Scientist: The target is a nucleotidyltransferase domain-containing protein from Bacillota, and the site mixes greasy side chains with charged ones and exposed backbone. How does a small binder cover such a surface without stranding polar groups away from water?

Target sequence: MEKIIVESITKEFDPYLIALFGSAARGELGEDSDIDIAFLTEKKIDSYQVFLLAQTMGEQLRRPVDLINLDEVSTVFQSQIVSTYRLLYCSDQKKRKLFEILVLKKYAKLNEERQIVLDRIAREGTIYGK

Starting minibinder: MDKETKKKYEELKKILLKKIKNGEELSEDEEVLILILAYYLGATKQAIIKMSRYYGGFLSYEELEKFIKKNEKQVDKFIENFIKEYLN

Structure prediction before any mutation:
């Protein structure tokens, strides 16, 4: 499983990080659970190519594959992955550590900011600046 | 939900999706809105979970559902303010 994942993503996207998250990272894959995979690359990636590779790996692994380019998801989701992921491949530990630190800093600020948004909506039902 | 309201919610969701397709960034309010609209329009729990990976308004489906149920009147007002802004 992991060898196919690392080889497939490395060949297509030249990542510096590949990780499992969700139930796969916890060793809790059920019969119906997806294999949740995240990666980071310095290359500009077309989201359709990510989708196609996920389908190809899903056929090879005989399980649905959910493949995530971490650069394209929200800071909230990035922080959830970073706190729970299981590393499969890393070619640059310095880039990985810097990414994790940046995500945690951004998340702390963003979580405070999103709570202000939700509290305003709950209190007033207004749009910011309106 | 009546048919007129549902149609307005669908139109608003389409506007937000078009912004995304055109590479425009959603505001913080719009990121919250797109998840709420998906919920009201009957998107599956799994679809909402996957959407929440890209829109940072809610940490989970359970947080979204609890927020909507607890704040129904203010959520409706929030959506109506966007309808006024985007729909004539």
């Amino acid at each position: 499983m992991e060898k196919i994942i690392v080889e497939s993503i490395t060949k297509e996207f030249d990542p510096y990080l590949i990780a499992l998250f969700g139930s796969a990272a916890r060793g809790e894959l059920g019969e119906d659970s997806d294999i949740d995979i995240a990666f980071l690359t310095e290359k500009k990636i077309d989201s359709y190519q990510v989708f196609l590779l996920a389908q190809t790996m899903g056929e090879q692994l005989r399980r649905p594959v959910d493949l995530i380019n971490l650069d394209e998801v929200s800071t909230v989701f990035q922080s959830q992955i970073v706190s729970t992921y299981r590393l499969l491949y890393c070619s640059d530990q310095k880039k990985r550590k810097l990414f994790e630190i940046l995500v945690l800093k951004k998340y702390a600020k963003l979580n405070e900011e999103r709570q202000i948004v939700l509290d305003r909506i709950a209190r007033e039902g207004t749009i910011y600046g309106k | 939900m009546d048919k007129e309201t549902k149609k307005k919610y669908e139109e608003l969701k389409k506007i937000l999706l078009k912004k995304i397709k055109n590479g425009e960034e959603l505001s913080e309010d719009e990121e919250v809105l797109i998840l709420i609209l998906a919920y009201y329009l009957g998107a599956t729990k799994q679809a909402i979970i996957k959407m929440s990976r890209y829109y940072g308004g809610f940490l989970s489906y359970e947080e979204l559902e609890k927020f909507i149920k607890k704040n129904e009147k203010q959520v409706d007002k929030f959506i109506e303010n966007f309808i006024k802004e985007y729909l004539n």

Colleague: Every structure and binding outcome here is computed rather than measured. The binder starts with its second, third and fourth helices and a loop against the target. Each trial makes replacements in the parent, the best design so far.

Scientist: What does V32D+Q74W do, in the second and fourth helices?

Colleague: It is predicted to bind far worse. Binder Val32 lies against target Leu118 and Ile121, while binder Gln74 hydrogen-bonds to the backbone of target Arg123. The variant cannot be placed reliably. Burying aspartate against hydrocarbon is probably costly, though the bulky tryptophan may contribute.

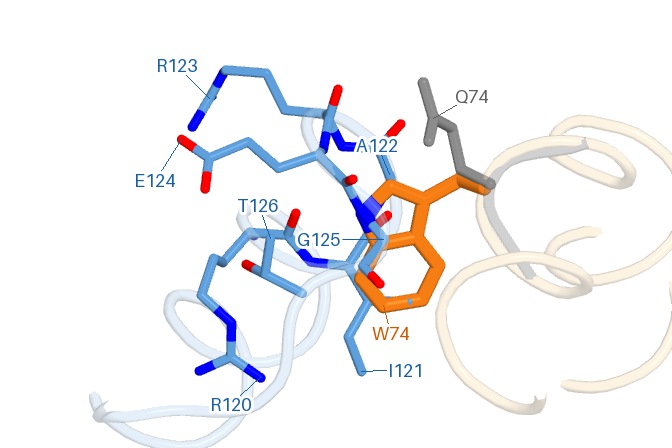
Q74W is overlaid on the parent's pose near target Ala122, Arg123 and Glu124, with the old side chain gray, the new one orange and target residues blue. Each close-up shows one of several predicted models, with close polar atoms joined by dashes; the discussion ignores those that don't recur across predictions.

Scientist: And E28L, in the second helix?

Colleague: Predicted affinity is much higher, and this becomes the parent. Binder Glu28 touches target Val117 but sits near Glu113, another negative charge. Leucine rests against target Leu110, Glu113, Arg114 and Val117. It likely relieves repulsion while adding nonpolar contact, since even charged side chains have carbon stems to lean on.

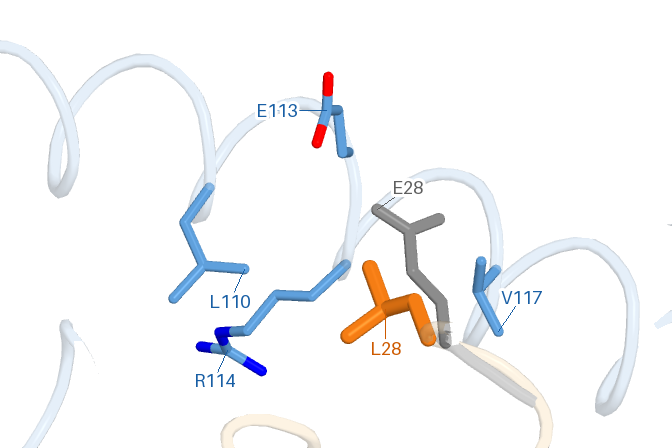
E28L is shown with target Leu110, Glu113, Arg114 and Val117.

Scientist: What about S27E+R53H, in a loop and the third helix?

Colleague: It comes out behind in the prediction. Binder position 27 has little contact either way. Histidine keeps binder Arg53's contacts with target Ser74 and Phe77 but loses the salt bridge to Asp66. Binder Asp29 also loses its bridge to target Arg120, so weaker charge pairing is a plausible cause.

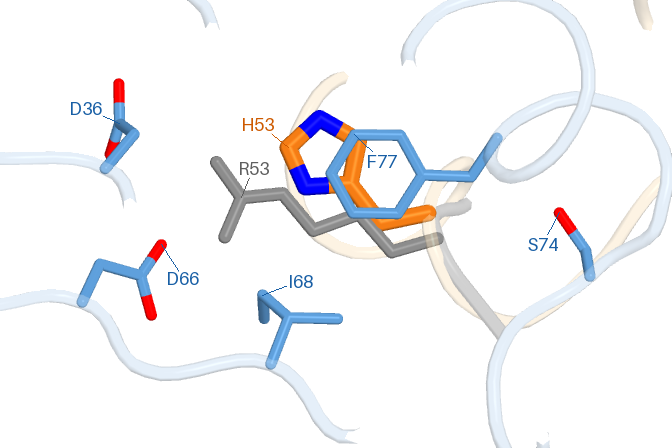
R53H is shown with target Asp66, Ser74 and Phe77.

Scientist: How does F67V+F78E fare, in the fourth helix?

Colleague: The predicted effect is strongly negative, with no dependable bound arrangement. In the parent, Phe67 covers target Leu118, Ile121 and Ala122, and binder Phe78 covers target Ile121, Gly125 and Ile127. Shrinking one and charging the other presumably spoils this hydrophobic seal, though their shares cannot be separated.

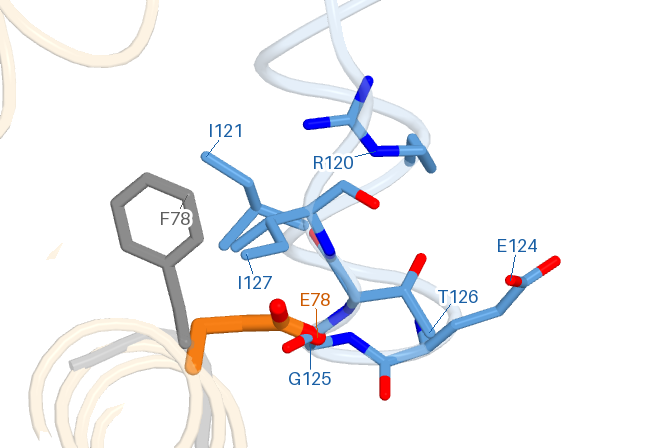
F78E is overlaid on the parent's pose near target Ile121, Gly125 and Ile127.

Scientist: And N71V, in the same helix?

Colleague: Predicted affinity is much lower, and the binder's placement becomes uncertain. Binder Asn71 simply rests against target Ala122, which does not explain so large an effect. Valine branches close to the backbone and may fit this helical position poorly.

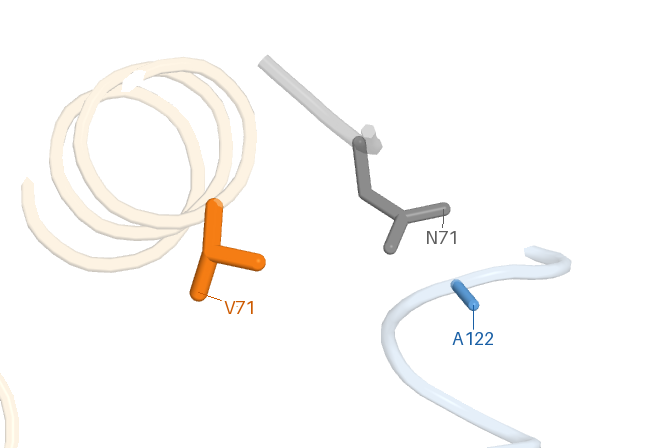
N71V is overlaid on the parent's pose beside target Ala122.

Scientist: What happens with E25S+N71Y?

Colleague: Predicted binding is about the same, so the parent stays. Binder loop position 25 has no lasting contact before or after. Tyrosine meets target Ala122 as asparagine does, suggesting that binder position 71 has room for a large side chain.

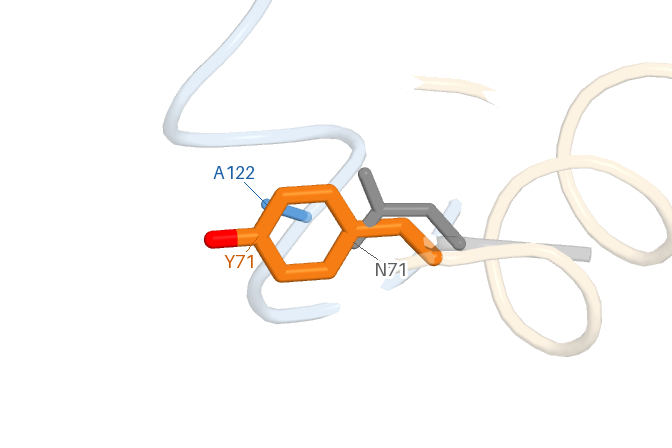
N71Y is shown beside target Ala122.

Scientist: And Q74N+N81E, further along the fourth helix?

Colleague: The predicted effect is neutral. Binder Asn74 keeps the contact with target Ala122, adds a hydrogen bond to its backbone and reaches Gly125. Binder position 81 shifts its hydrogen bond from the backbone of target Gly125 to that of Ile127, but loses its packing there. Neither replacement is kept.

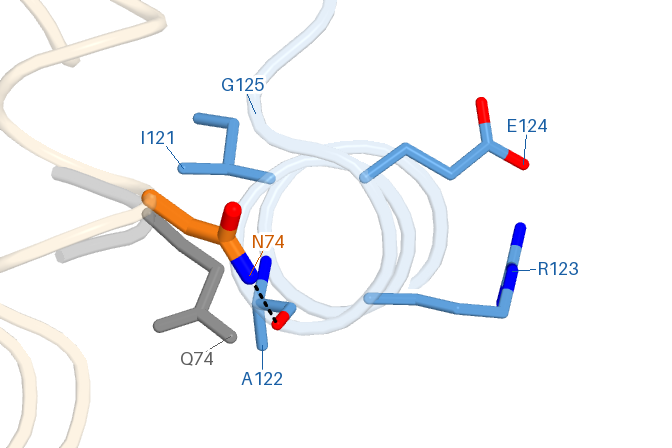
Q74N is shown with target Ala122 and Gly125.

Scientist: What does E63D+N81Q give?

Colleague: It comes out level in the prediction, and the parent stands. The shorter aspartate loses binder Glu63's salt bridge to target Arg114, while binder Gln81 hydrogen-bonds to the backbone of target Gly125 and Ile127. Either the bridge matters little or the glutamine compensates.

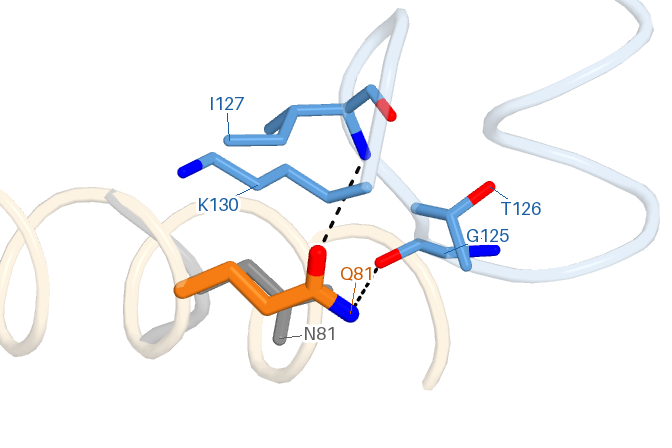
N81Q is shown with target Gly125, Thr126 and Ile127.

Scientist: How about D29V, in the second helix?

Colleague: Predicted affinity hardly moves, so it is not adopted. Binder Asp29 pairs with target Arg120 and hydrogen-bonds to the backbone of Tyr128. Valine instead touches target Val117 and Ile127, while binder Asn81 and Phe82 lose contact with that isoleucine. It looks like an even trade.

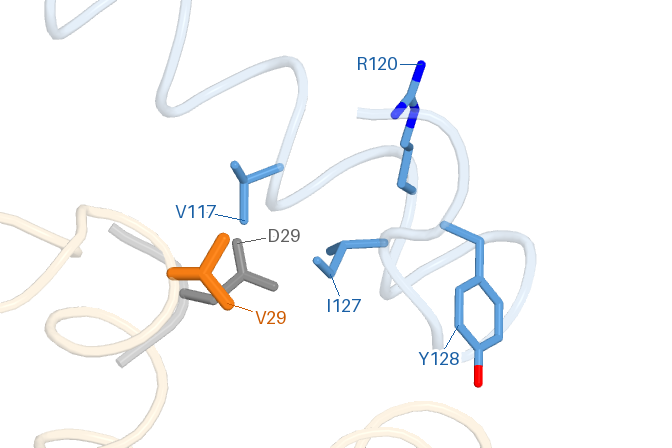
D29V is shown with target Val117, Arg120, Ile127 and Tyr128.

Scientist: And F78W?

Colleague: It is predicted to bind about as well as the parent, which stays. Tryptophan still covers target Ile121 and Gly125, but touches Thr126 instead of Ile127, and hydrogen bonding moves from the Gly125 backbone to that of Thr126. A larger aromatic ring apparently does the same job.

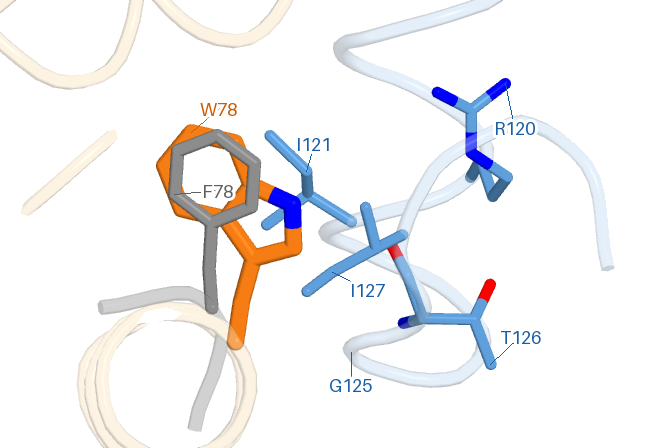
F78W is shown with target Ile121, Gly125, Thr126 and Ile127.

Scientist: What about R53K+Y54D, in the third helix?

Colleague: Predicted affinity is lower. Lysine keeps the positive charge, yet loses the links to target Asp66 and Ser74 and only grazes Phe77 and Gln80. Aspartate gives up binder Tyr54's packing against target Glu72 and Val73. Either replacement could be loosening this helix's hold.

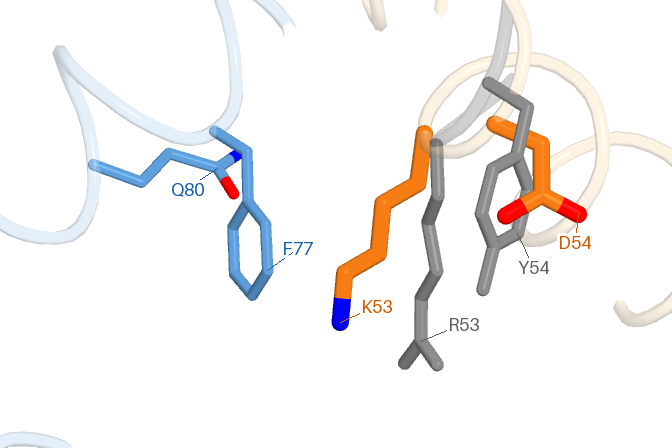
R53K+Y54D is shown near target Phe77 and Gln80, with the parent overlaid on the new pose.

Scientist: And G56A+K77R, in a loop and the fourth helix?

Colleague: The prediction is essentially unchanged, and neither is carried forward. Binder Ala56 settles against target Leu110, which glycine only brushes. Binder Arg77, like the lysine, hydrogen-bonds to the backbone of target Glu124 and lies against Gly125, as suits a swap between long, positive side chains.

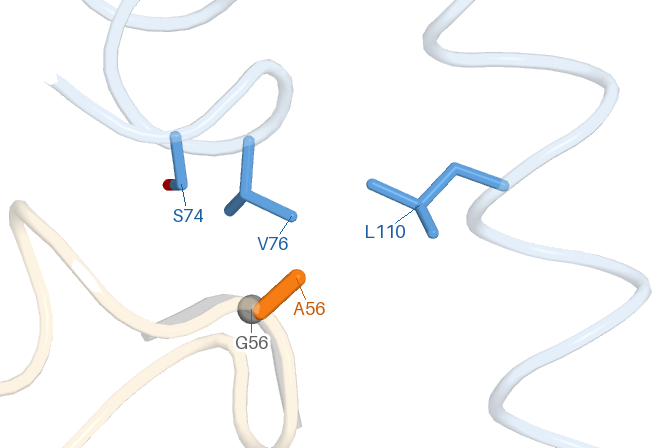
G56A is shown with target Ser74, Val76 and Leu110.

Scientist: What does Y55R+F58Y do in that loop?

Colleague: It falls far behind in the prediction, with no trustworthy placement. Binder Tyr55 only skims target Ser74, while binder Phe58 lies on target Leu118. An added hydroxyl may be unwelcome beside that leucine, or arginine may disturb the loop, but the contacts cannot settle which.

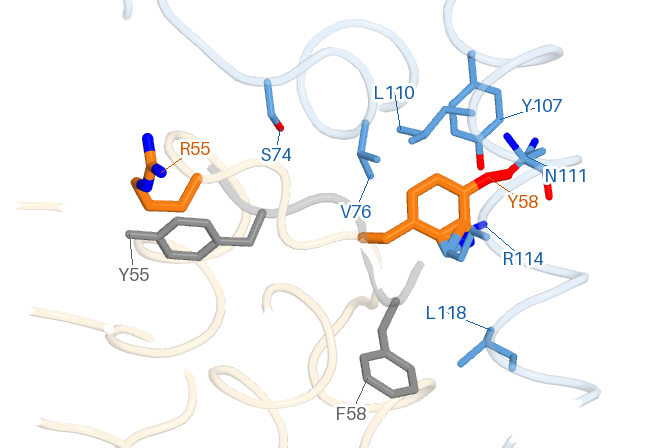
Y55R+F58Y is shown with target Ser74, Leu110, Arg114 and Leu118.

Scientist: And N71D?

Colleague: Predicted affinity is about equal, so the parent remains. Aspartate keeps the contact with target Ala122, while binder Gln74 gains contacts with target Arg123 and Glu124. With asparagine, tyrosine and aspartate all tolerated here, valine's problem looks more like shape than size.

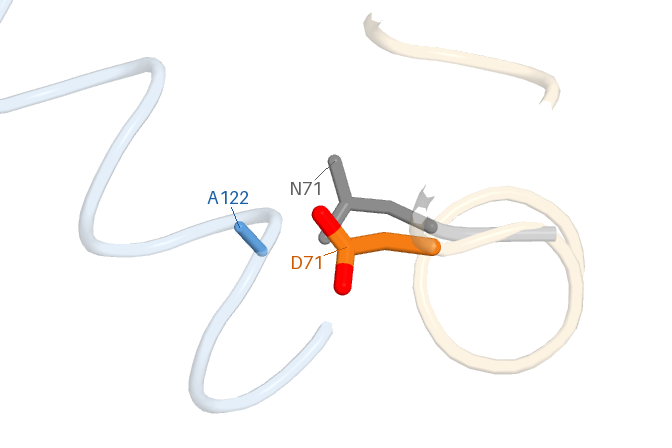
N71D is shown beside target Ala122.

Scientist: How does K50P+Y54M fare, in the third helix?

Colleague: It is predicted to bind much worse. Methionine loses the tyrosine's contacts with target Glu72 and Val73, and binder Leu28 slips off target Leu110 and Arg114. Binder position 50 has no stable target contact, but proline lacks the backbone hydrogen a helix needs and may distort it. Both replacements are suspects.

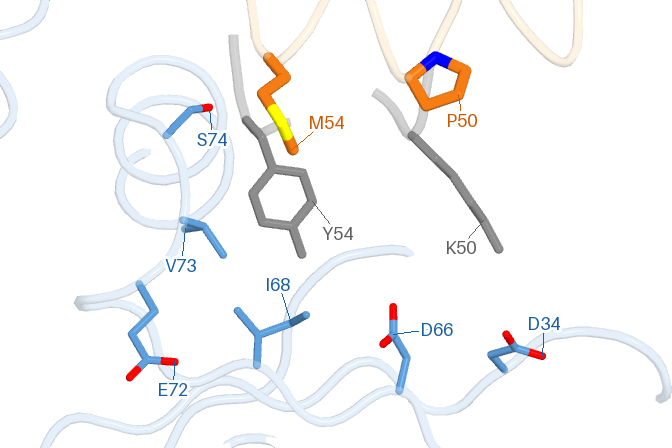
K50P+Y54M is shown with target Glu72, Val73 and Ser74.

Scientist: What about R53Y+E63D?

Colleague: The predicted effect is negative. Tyrosine preserves the contacts with target Ser74 and Phe77, but the salt bridges to target Asp66 and Arg114 disappear. Since E63D is tolerated alongside N81Q, losing the arginine seems the likelier cause, although no trial isolates it.

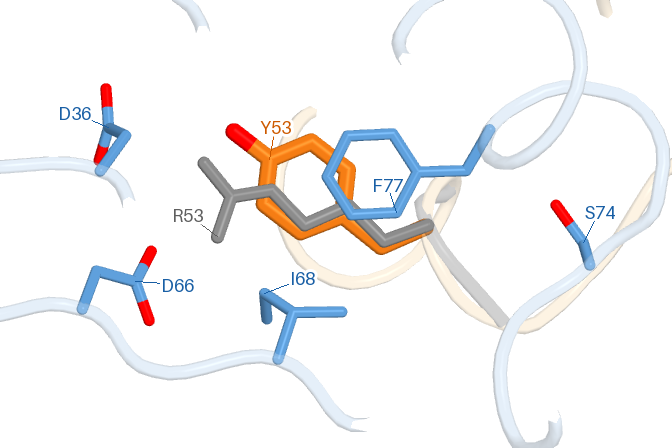
R53Y is shown with target Asp66, Ser74 and Phe77.

Scientist: And R53D+F67W?

Colleague: Predicted affinity is far lower. Binder Asp53 holds none of the arginine's contacts, plausibly because target Asp66 now repels it. Binder Trp67 still covers target Leu118 and Ile121 but leaves Ala122, and its bulk may add to the damage. Binder Leu28 and Tyr54 also lose some packing.

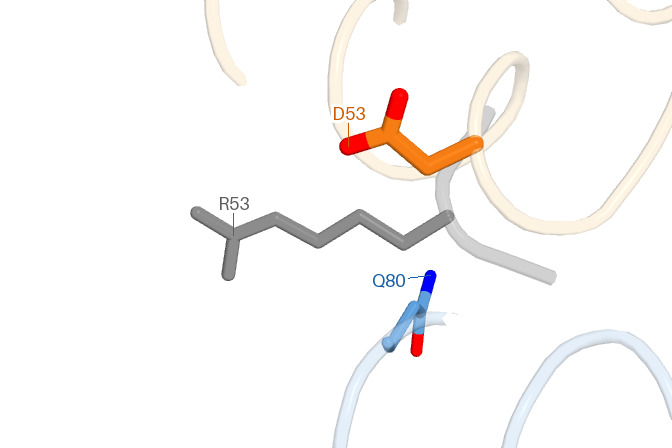
R53D is shown near target Gln80, with the parent overlaid on the new pose.

Scientist: What does F58V+Q74K give?

Colleague: It comes out ahead in the prediction and becomes the parent. Binder position 58 moves from target Leu118 to Leu110, and its backbone hydrogen-bonds to target Arg114, while binder Leu59 takes over the vacated leucine. Where the parent's Gln74 touches only target Ala122, lysine also lies along Arg123 and Glu124 and hydrogen-bonds to the Arg123 backbone. A positive charge may suit the exposed carbonyls at this target helix's end, but either replacement could supply the gain.

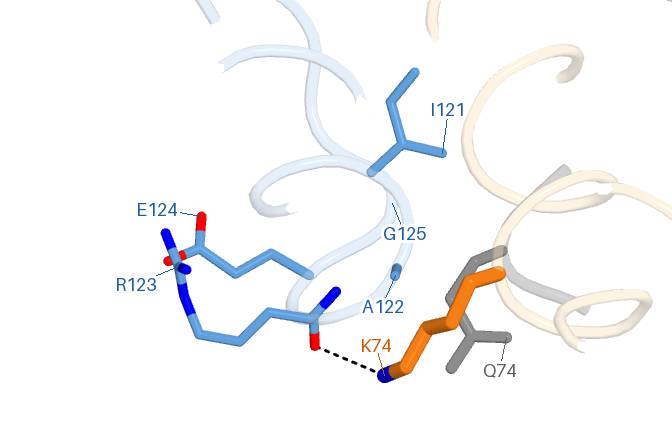
Q74K is shown with target Ala122, Arg123 and Glu124.

Scientist: And S60T+N81E, in the loop and the fourth helix?

Colleague: It is predicted to bind better, and both are kept. Binder Thr60, like serine, only brushes target Gln80, and now Val76 too. Binder Glu81 gives up the hydrogen bond to target Gly125 and lies against Thr126 as well as Ile127, while binder Leu59 gains contact with target Arg114. These small shifts do not clearly explain the result, and N81E brings no predicted gain when paired with Q74N.

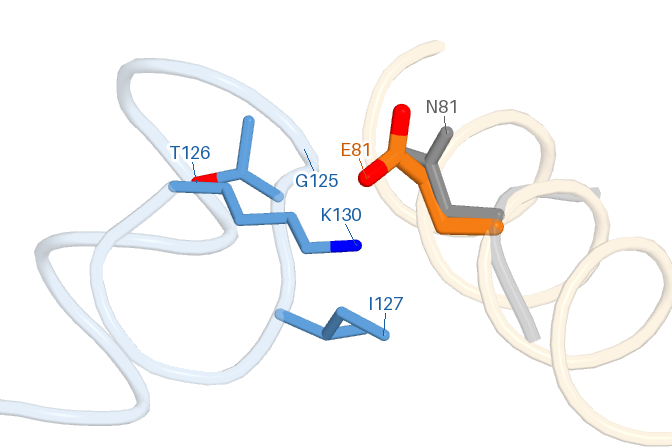
N81E is shown with target Gly125, Thr126, Ile127 and Lys130.

Scientist: Which design is best overall?

Colleague: The one carrying E28L+F58V+S60T+Q74K+N81E. It is predicted to bind far better than the start, with a confidently modelled interface.

Final sequence: MDKETKKKYEELKKILLKKIKNGEELSLDEEVLILILAYYLGATKQAIIKMSRYYGGVLTYEELEKFIKKNEKKVDKFIEEFIKEYLN

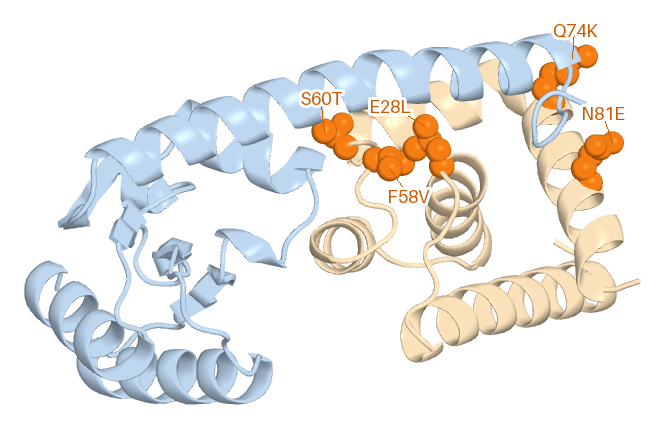
The whole final complex is shown with the target pale blue, the binder pale orange and side chains that differ from the start as orange spheres.

Scientist: So what does this target want from a binder?

Colleague: The predictions favor nonpolar cover along the target's stretch from Leu110 to Ile127. The clearest case is leucine at binder position 28, replacing an acid beside target Glu113. Binder Val32, Val58, Leu59, Phe67 and an aromatic ring at 78 continue that cover. Around it, the predictions favor binder Arg53 facing target Asp66, binder Tyr54 against target Val73, and binder Lys74 at the target helix's end, with Thr60 and Glu81 on the binder's rim, though all that evidence comes from paired replacements.

Binder position 29 accepts aspartate or valine, and 71 accepts several side chains but not valine. The predictions argue against acids facing the hydrophobic patch or the target's own acids and, less certainly, against proline in the third helix or combining Y55R with F58Y in the loop.